Client: My target is a bacterial SpoVG family protein: MNITEVHVRMNARGKLRAFASITIDGWFVVRGLKVIEKVTGDLFVAMPTRDDNGRDICHPVHQQGRAYLTERVLAAYETTARGARDRDRQPTEGAQPQADA

The starting design is an 82-residue minibinder: GALEALRAEVRTILEAFVQADPERSPRFIARSFLSNYVAQTFPGGRVSDDQRRVLRDVVRDVLPGVTAAVFDRILDDVIRAQ

Where do they meet?

Consultant: The binder's first helix lies against target Lys15, Leu16, Ile36, Lys38 and Phe44. Its second helix meets the target strand from Phe44 to Ala46 and the following loop, which includes Asp51 and Arg55. All structures and binding effects here are computed, not measured. Each candidate is compared with the reference, the best design up to that point.

Client: Is Thr12→Val an upgrade over the starting design?

Consultant: No, it's predicted to be a sideways move. Thr12, in the binder's first helix, rests against target Lys15, Lys38 and Val39. Valine replaces its hydroxyl with a methyl and keeps the Lys15 and Val39 contacts, suggesting that the hydroxyl matters little. Thr12 stays.

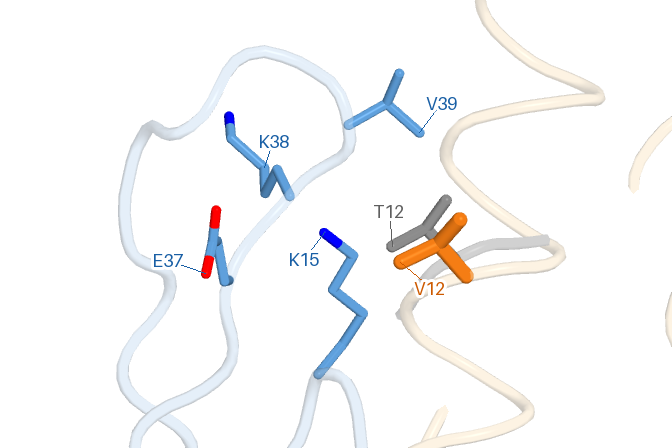
Thr12→Val, with the old side chain gray, the new one orange, and target Lys15, Glu37, Lys38 and Val39 blue. The close-ups each come from a single predicted structure, whose polar contacts are dashed; the description keeps to bonds found in a majority of the models.

Client: Is Gln40→Met likely to strengthen binding?

Consultant: No, it's predicted to weaken it. From the second helix, Gln40 touches target Phe44 and Arg66 and hydrogen-bonds to the backbone of Val45. Methionine lacks the amide for that bond, a plausible cause, though this candidate's placement is too uncertain to read contacts from.

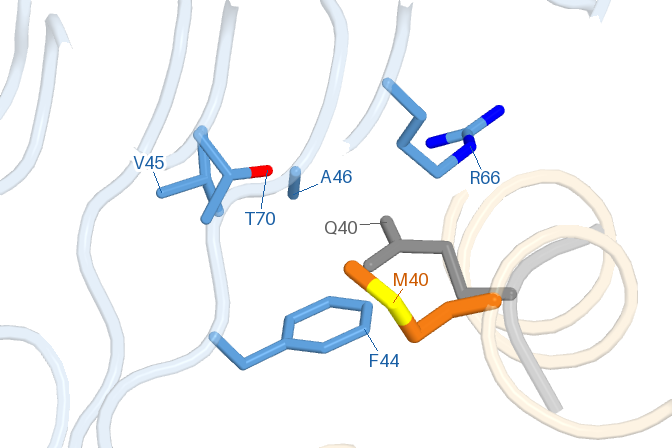
Gln40→Met beside target Phe44, Val45 and Arg66.

Client: I'm deciding whether to order Ala68→Glu. Does it bind better or worse than the reference?

Consultant: Neither, it's predicted to be about the same. Position 68 is in the binder's fourth helix, where neither side chain makes lasting contact with the target. Alanine stays.

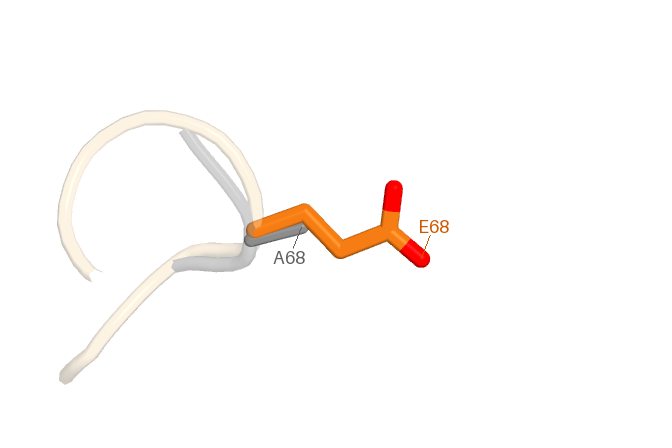
Ala68→Glu, with no target residue near enough to draw.

Client: Briefly: Arg24→Lys and binding?

Consultant: A large predicted improvement. In the loop after the binder's first helix, Arg24 lies against target Asp51, forms a salt bridge with it and hydrogen-bonds to its backbone. Lysine keeps only the backbone bond. Elsewhere, binder Phe28 gains contact with target Asp52, and binder Arg31 loses its bond to the backbone of target Asn53. These shifts don't readily explain so large a gain. This candidate becomes the reference.

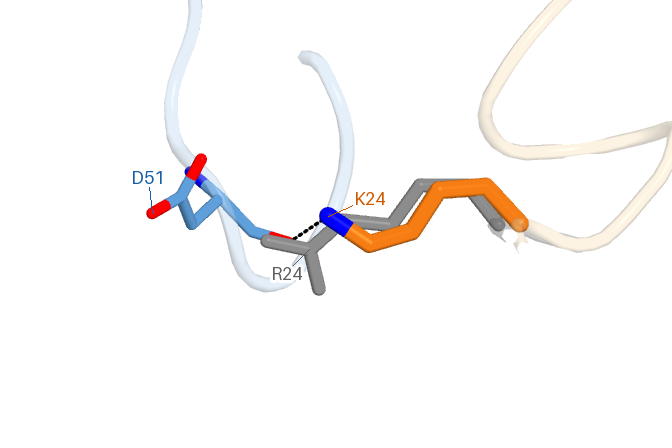
Arg24→Lys beside target Asp51.

Client: Were the binder to carry Arg31→Gln, how would it fare?

Consultant: Better than the reference, by prediction. Arg31, in the second helix, touches target Gly54 and Arg55, which puts two positive charges close together. Neutral glutamine keeps both contacts, so the gain probably comes from relieving that repulsion. Gln31 joins Lys24 in the reference.

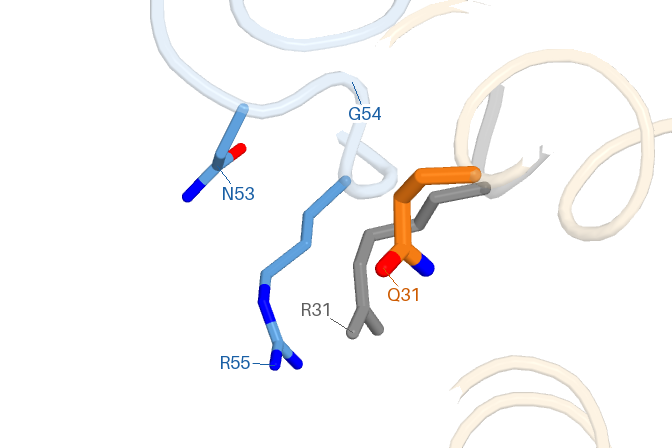
Arg31→Gln near target Asn53, Gly54 and Arg55.

Client: Say we engineer in Ala16→Glu. Gain, loss, or no real change?

Consultant: A large predicted loss. Ala16, in the first helix, tucks its methyl against target Lys15, Leu16 and Ile36. The glutamate candidate has no reliable bound model. A nearby lysine might seem to invite an acid, but this spot is probably too tight and hydrophobic for one.

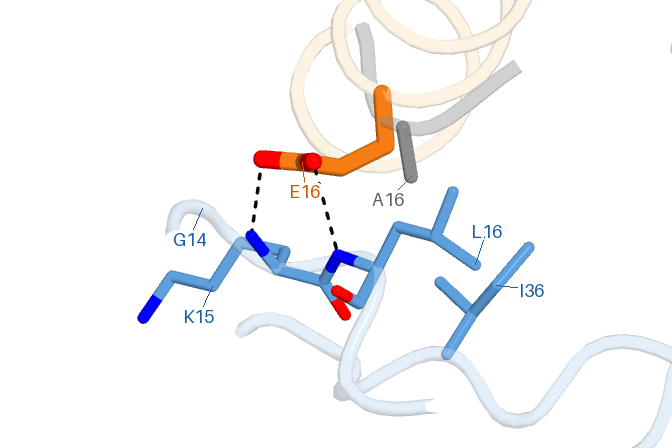
Ala16→Glu among target Lys15, Leu16 and Ile36.

Client: Is Asn36→Gln an upgrade over the reference?

Consultant: No, it's a major predicted downgrade. Asn36, in the second helix, contacts target Phe44, Ala46 and Met47 and hydrogen-bonds to the Met47 backbone. Glutamine keeps all that and adds a bond to target Asp56, but binder Ser32 loses its hydrogen bonds to target Thr49 and Gly54. The extra methylene may disturb how the helix sits against the target loop.

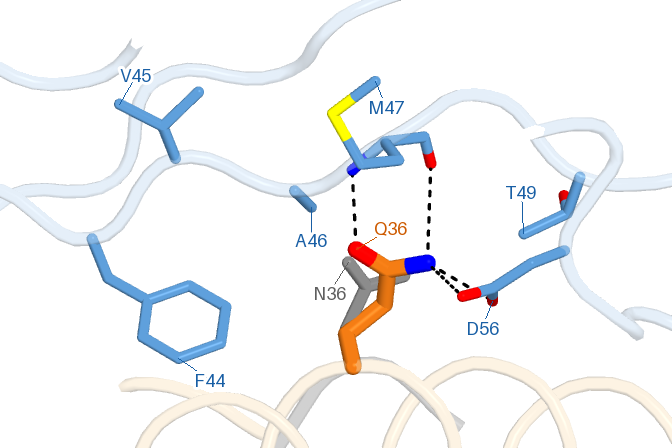
Asn36→Gln with target Phe44, Ala46, Met47, Thr49 and Asp56.

Client: Is Ala20→Arg likely to strengthen binding?

Consultant: No, it's expected to weaken it greatly. Ala20 sits late in the first helix, against target Phe19 and Lys34. With arginine, the binder can't be placed with confidence. Crowding is a reasonable guess, perhaps compounded by repulsion from Lys34.

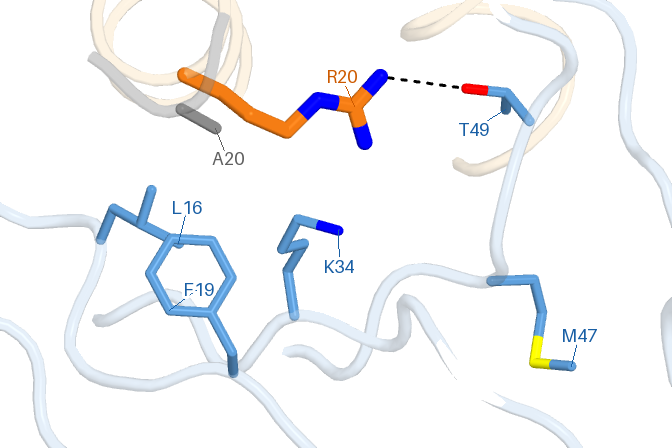
Ala20→Arg near target Leu16, Phe19 and Lys34.

Client: If I order Ile13→Trp, should I expect better or worse binding?

Consultant: Much worse; predicted binding drops sharply. Ile13, in the first helix, fits against target Ile36, Lys38 and Phe44. Tryptophan loses Ile36, while binder Thr12 and Ala16 lose target Lys15 and Leu16, respectively. The bulky ring seems to shift the helix, and a new salt bridge from binder Asp21 to target Lys34 doesn't appear to compensate.

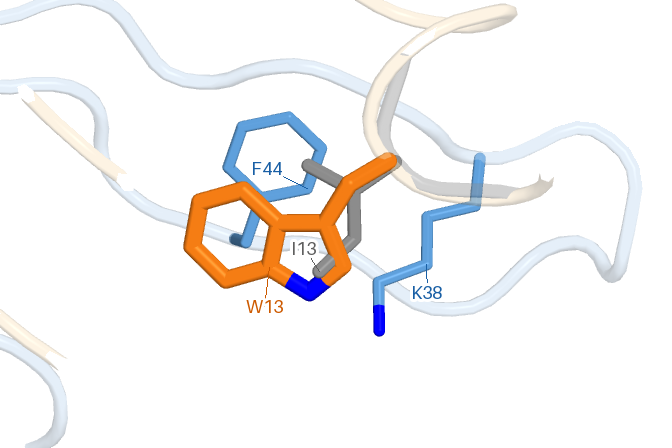
Ile13→Trp by target Lys38 and Phe44, with the old binder laid onto the new pose.

Client: Briefly: Glu9→Asp and binding?

Consultant: It's predicted to improve it. Glu9, in the first helix, lies along target Lys38 and forms a salt bridge with it. The shorter aspartate keeps the bridge without the packing, and binder Lys24 gains a salt bridge to target Asp51. The shorter reach may let the binder settle more favorably. Asp9 is carried forward with Lys24 and Gln31.

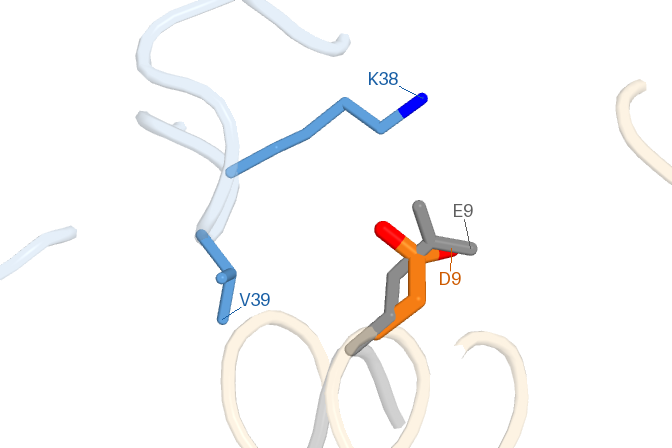
Glu9→Asp beside target Lys38 and Val39.

Client: Were the binder to carry Asp9→Trp, how would it fare?

Consultant: Far worse than the reference, as computed. Tryptophan is large and uncharged, so it can't pair with target Lys38 as aspartate does. That is the likely cost, although there is no trustworthy bound arrangement to confirm it.

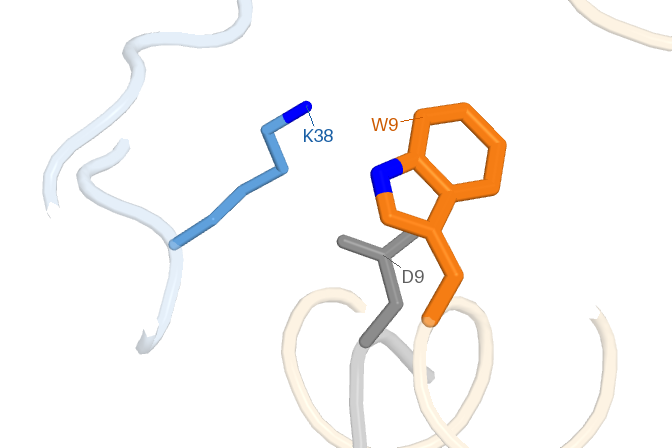
Asp9→Trp beside target Lys38.

Client: Say we put Gln40→Met into the current reference. Gain, loss, or no real change?

Consultant: A predicted loss, and in this background a large one. Methionine still touches target Phe44 and Arg66, but the hydrogen bond to the Val45 backbone is gone, as is binder Lys24's salt bridge to target Asp51. Packing alone apparently can't replace glutamine's amide.

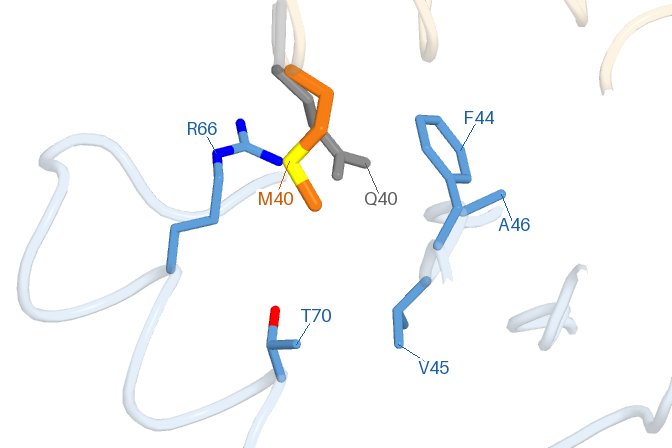
Gln40→Met with target Phe44, Val45, Ala46 and Arg66.

Client: Is Asn36→Met an upgrade?

Consultant: No, it's a steep predicted downgrade. Methionine retains target Phe44 and Ala46 but gives up the bond to the Met47 backbone. Binder Ser35 picks up target Arg55 and Asp56, while binder Gln19 loses its hold on target Arg13 and Leu16. Changes on both helices suggest that the whole binder sits differently.

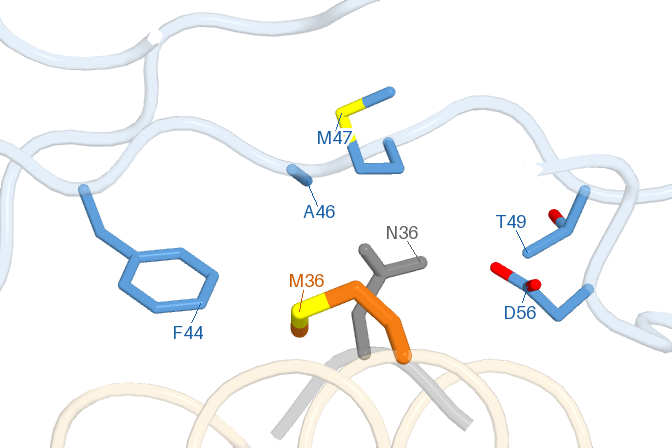
Asn36→Met near target Phe44, Ala46, Met47 and Asp56.

Client: Is Asn36→Phe likely to strengthen binding?

Consultant: No, it's predicted to weaken it severely. The ring also touches target Phe44 and Ala46 without bonding to Met47. On the first helix, Thr12 loses target Lys15 and Val39, and binder Ile13 loses target Ile36. Since glutamine keeps the backbone bond and still fares badly, position 36 seems to need asparagine's compact size as well as its amide.

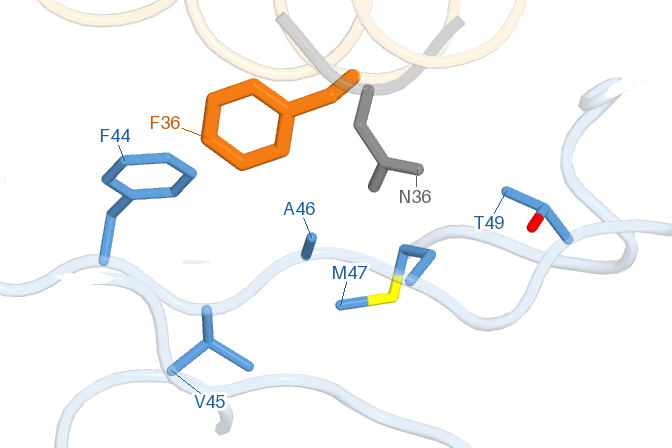
Asn36→Phe near target Phe44, Ala46 and Met47.

Client: I'm considering ordering Phe17→Met. Better or worse than the reference?

Consultant: Far worse in predicted binding. Phe17, in the first helix, spans target Ile36 and Ala46, whereas methionine reaches only Ile36. Binder Gln19 also loses target Leu16, and binder Lys24 loses its bond to the backbone of target Asp51. Despite some new contacts elsewhere, a flexible chain seems a poor substitute for the broad, rigid ring.

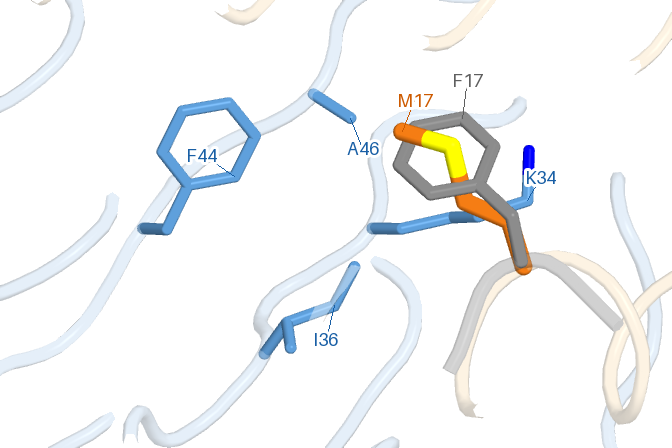
Phe17→Met among target Lys34, Ile36, Phe44 and Ala46.

Client: Briefly: Phe17→Tyr and binding?

Consultant: It's predicted to impair it greatly. Tyrosine adds only a hydroxyl, yet it too keeps target Ile36 and loses Ala46, and binder Gln19 again parts from target Leu16. This hydrophobic patch may have neither room nor a partner for a polar tip.

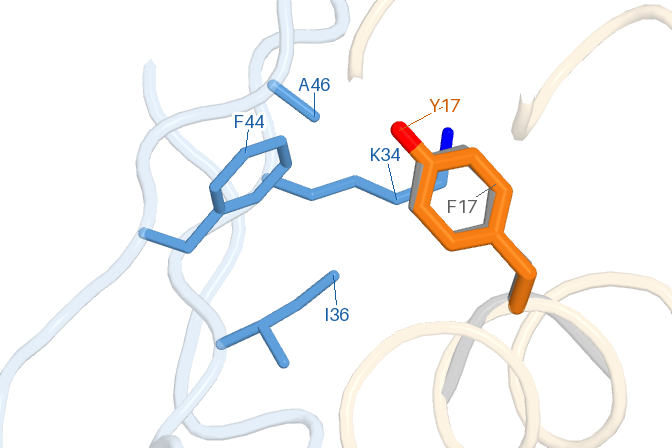
Phe17→Tyr among target Lys34, Ile36, Phe44 and Ala46.

Client: How would the binder fare carrying Ile13→Thr?

Consultant: Far worse than the reference, by prediction. Threonine still touches target Lys38 and Phe44 and even hydrogen-bonds to Lys38. Like tryptophan, though, it loses target Ile36, and binder Thr12 and Ala16 shed contacts. With a larger and a smaller residue both suffering, isoleucine's particular hydrophobic shape is probably what matters.

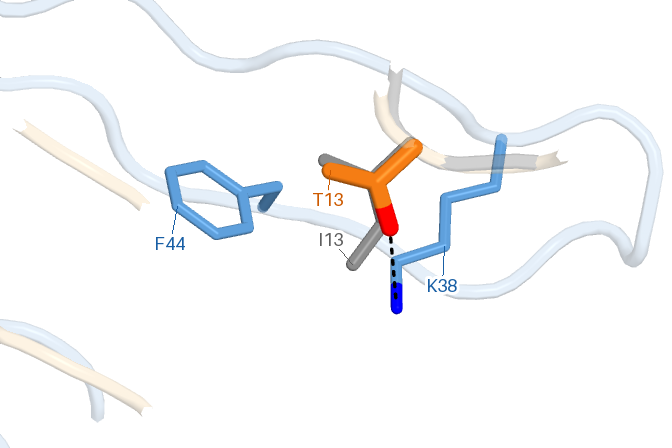
Ile13→Thr by target Lys38 and Phe44, with the old binder laid onto the new pose.

Client: Say we engineer in Ala20→Asp. Gain, loss, or no real change?

Consultant: A large computed loss. In this reference, Ala20 touches target Lys34. Aspartate adds a salt bridge to it and contacts with target Leu16 and Phe19, but binder Thr12 loses target Val39 and binder Lys24 loses its bridge to target Asp51. The local contacts don't explain the drop. Given the arginine result, burying a larger, charged group here may be costly whatever its sign.

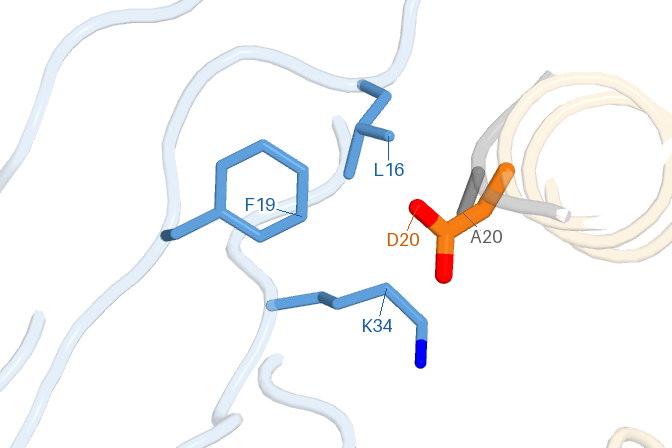
Ala20→Asp near target Leu16, Phe19 and Lys34.

Client: Is Lys24→Ser an upgrade over the reference?

Consultant: No, it's a large predicted downgrade. Lysine holds target Asp51 through a salt bridge and a backbone hydrogen bond. Serine makes no persistent target contact, and binder Phe28 loses target Asp52. A short, neutral side chain presumably can't tether that loop.

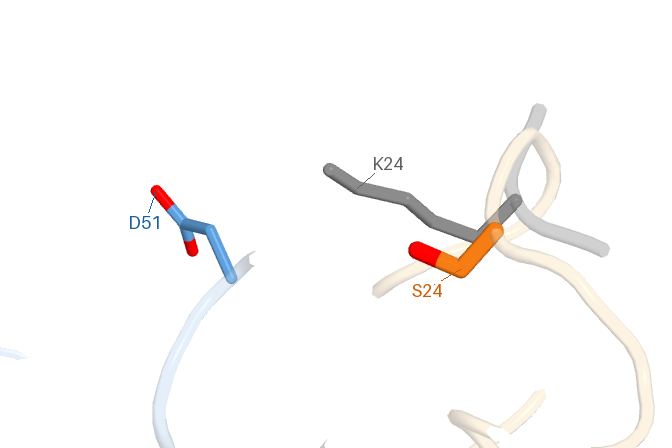
Lys24→Ser beside target Asp51.

Client: Which design comes out best overall?

Consultant: Glu9→Asp/Arg24→Lys/Arg31→Gln, which has a confidently modelled interface and is predicted to bind far better than the start: GALEALRADVRTILEAFVQADPEKSPRFIAQSFLSNYVAQTFPGGRVSDDQRRVLRDVVRDVLPGVTAAVFDRILDDVIRAQ

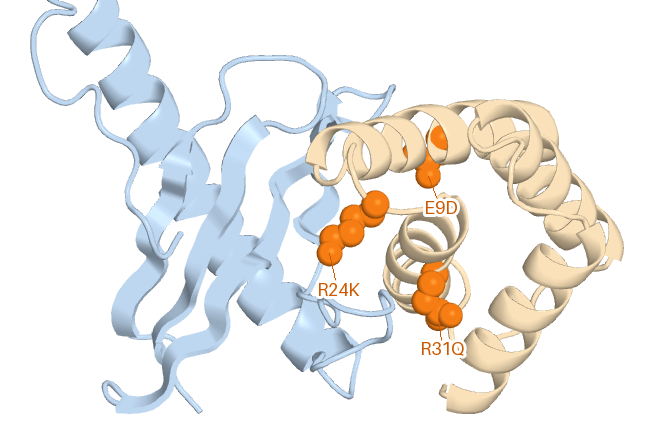
The final complex, with the target pale blue, the binder pale orange, and Glu9→Asp/Arg24→Lys/Arg31→Gln as orange spheres.

Client: So what does this target want from a binder?

Consultant: The predictions favor a closely fitted hydrophobic face on the first helix: Ile13 and Phe17 against the target's Ile36, Phe44 and Ala46 patch, with small alanines at binder positions 16 and 20. On the second helix, they favor amides that reach the target backbone, Asn36 to Met47 and Gln40 to Val45.

Around that core, they favor a short acid at binder position 9 for target Lys38, lysine at 24 for target Asp51, and neutral glutamine at 31 beside target Arg55. Binder positions 12 and 68 tolerate the one mutation tried at each.

They argue against charged bulk at 16 or 20, reshaping 13 or 17, enlarging 36, and giving up the polar contacts at 9, 24 or 40. Even a new hydrogen bond or salt bridge looks a poor bargain when it unsettles the surrounding fit.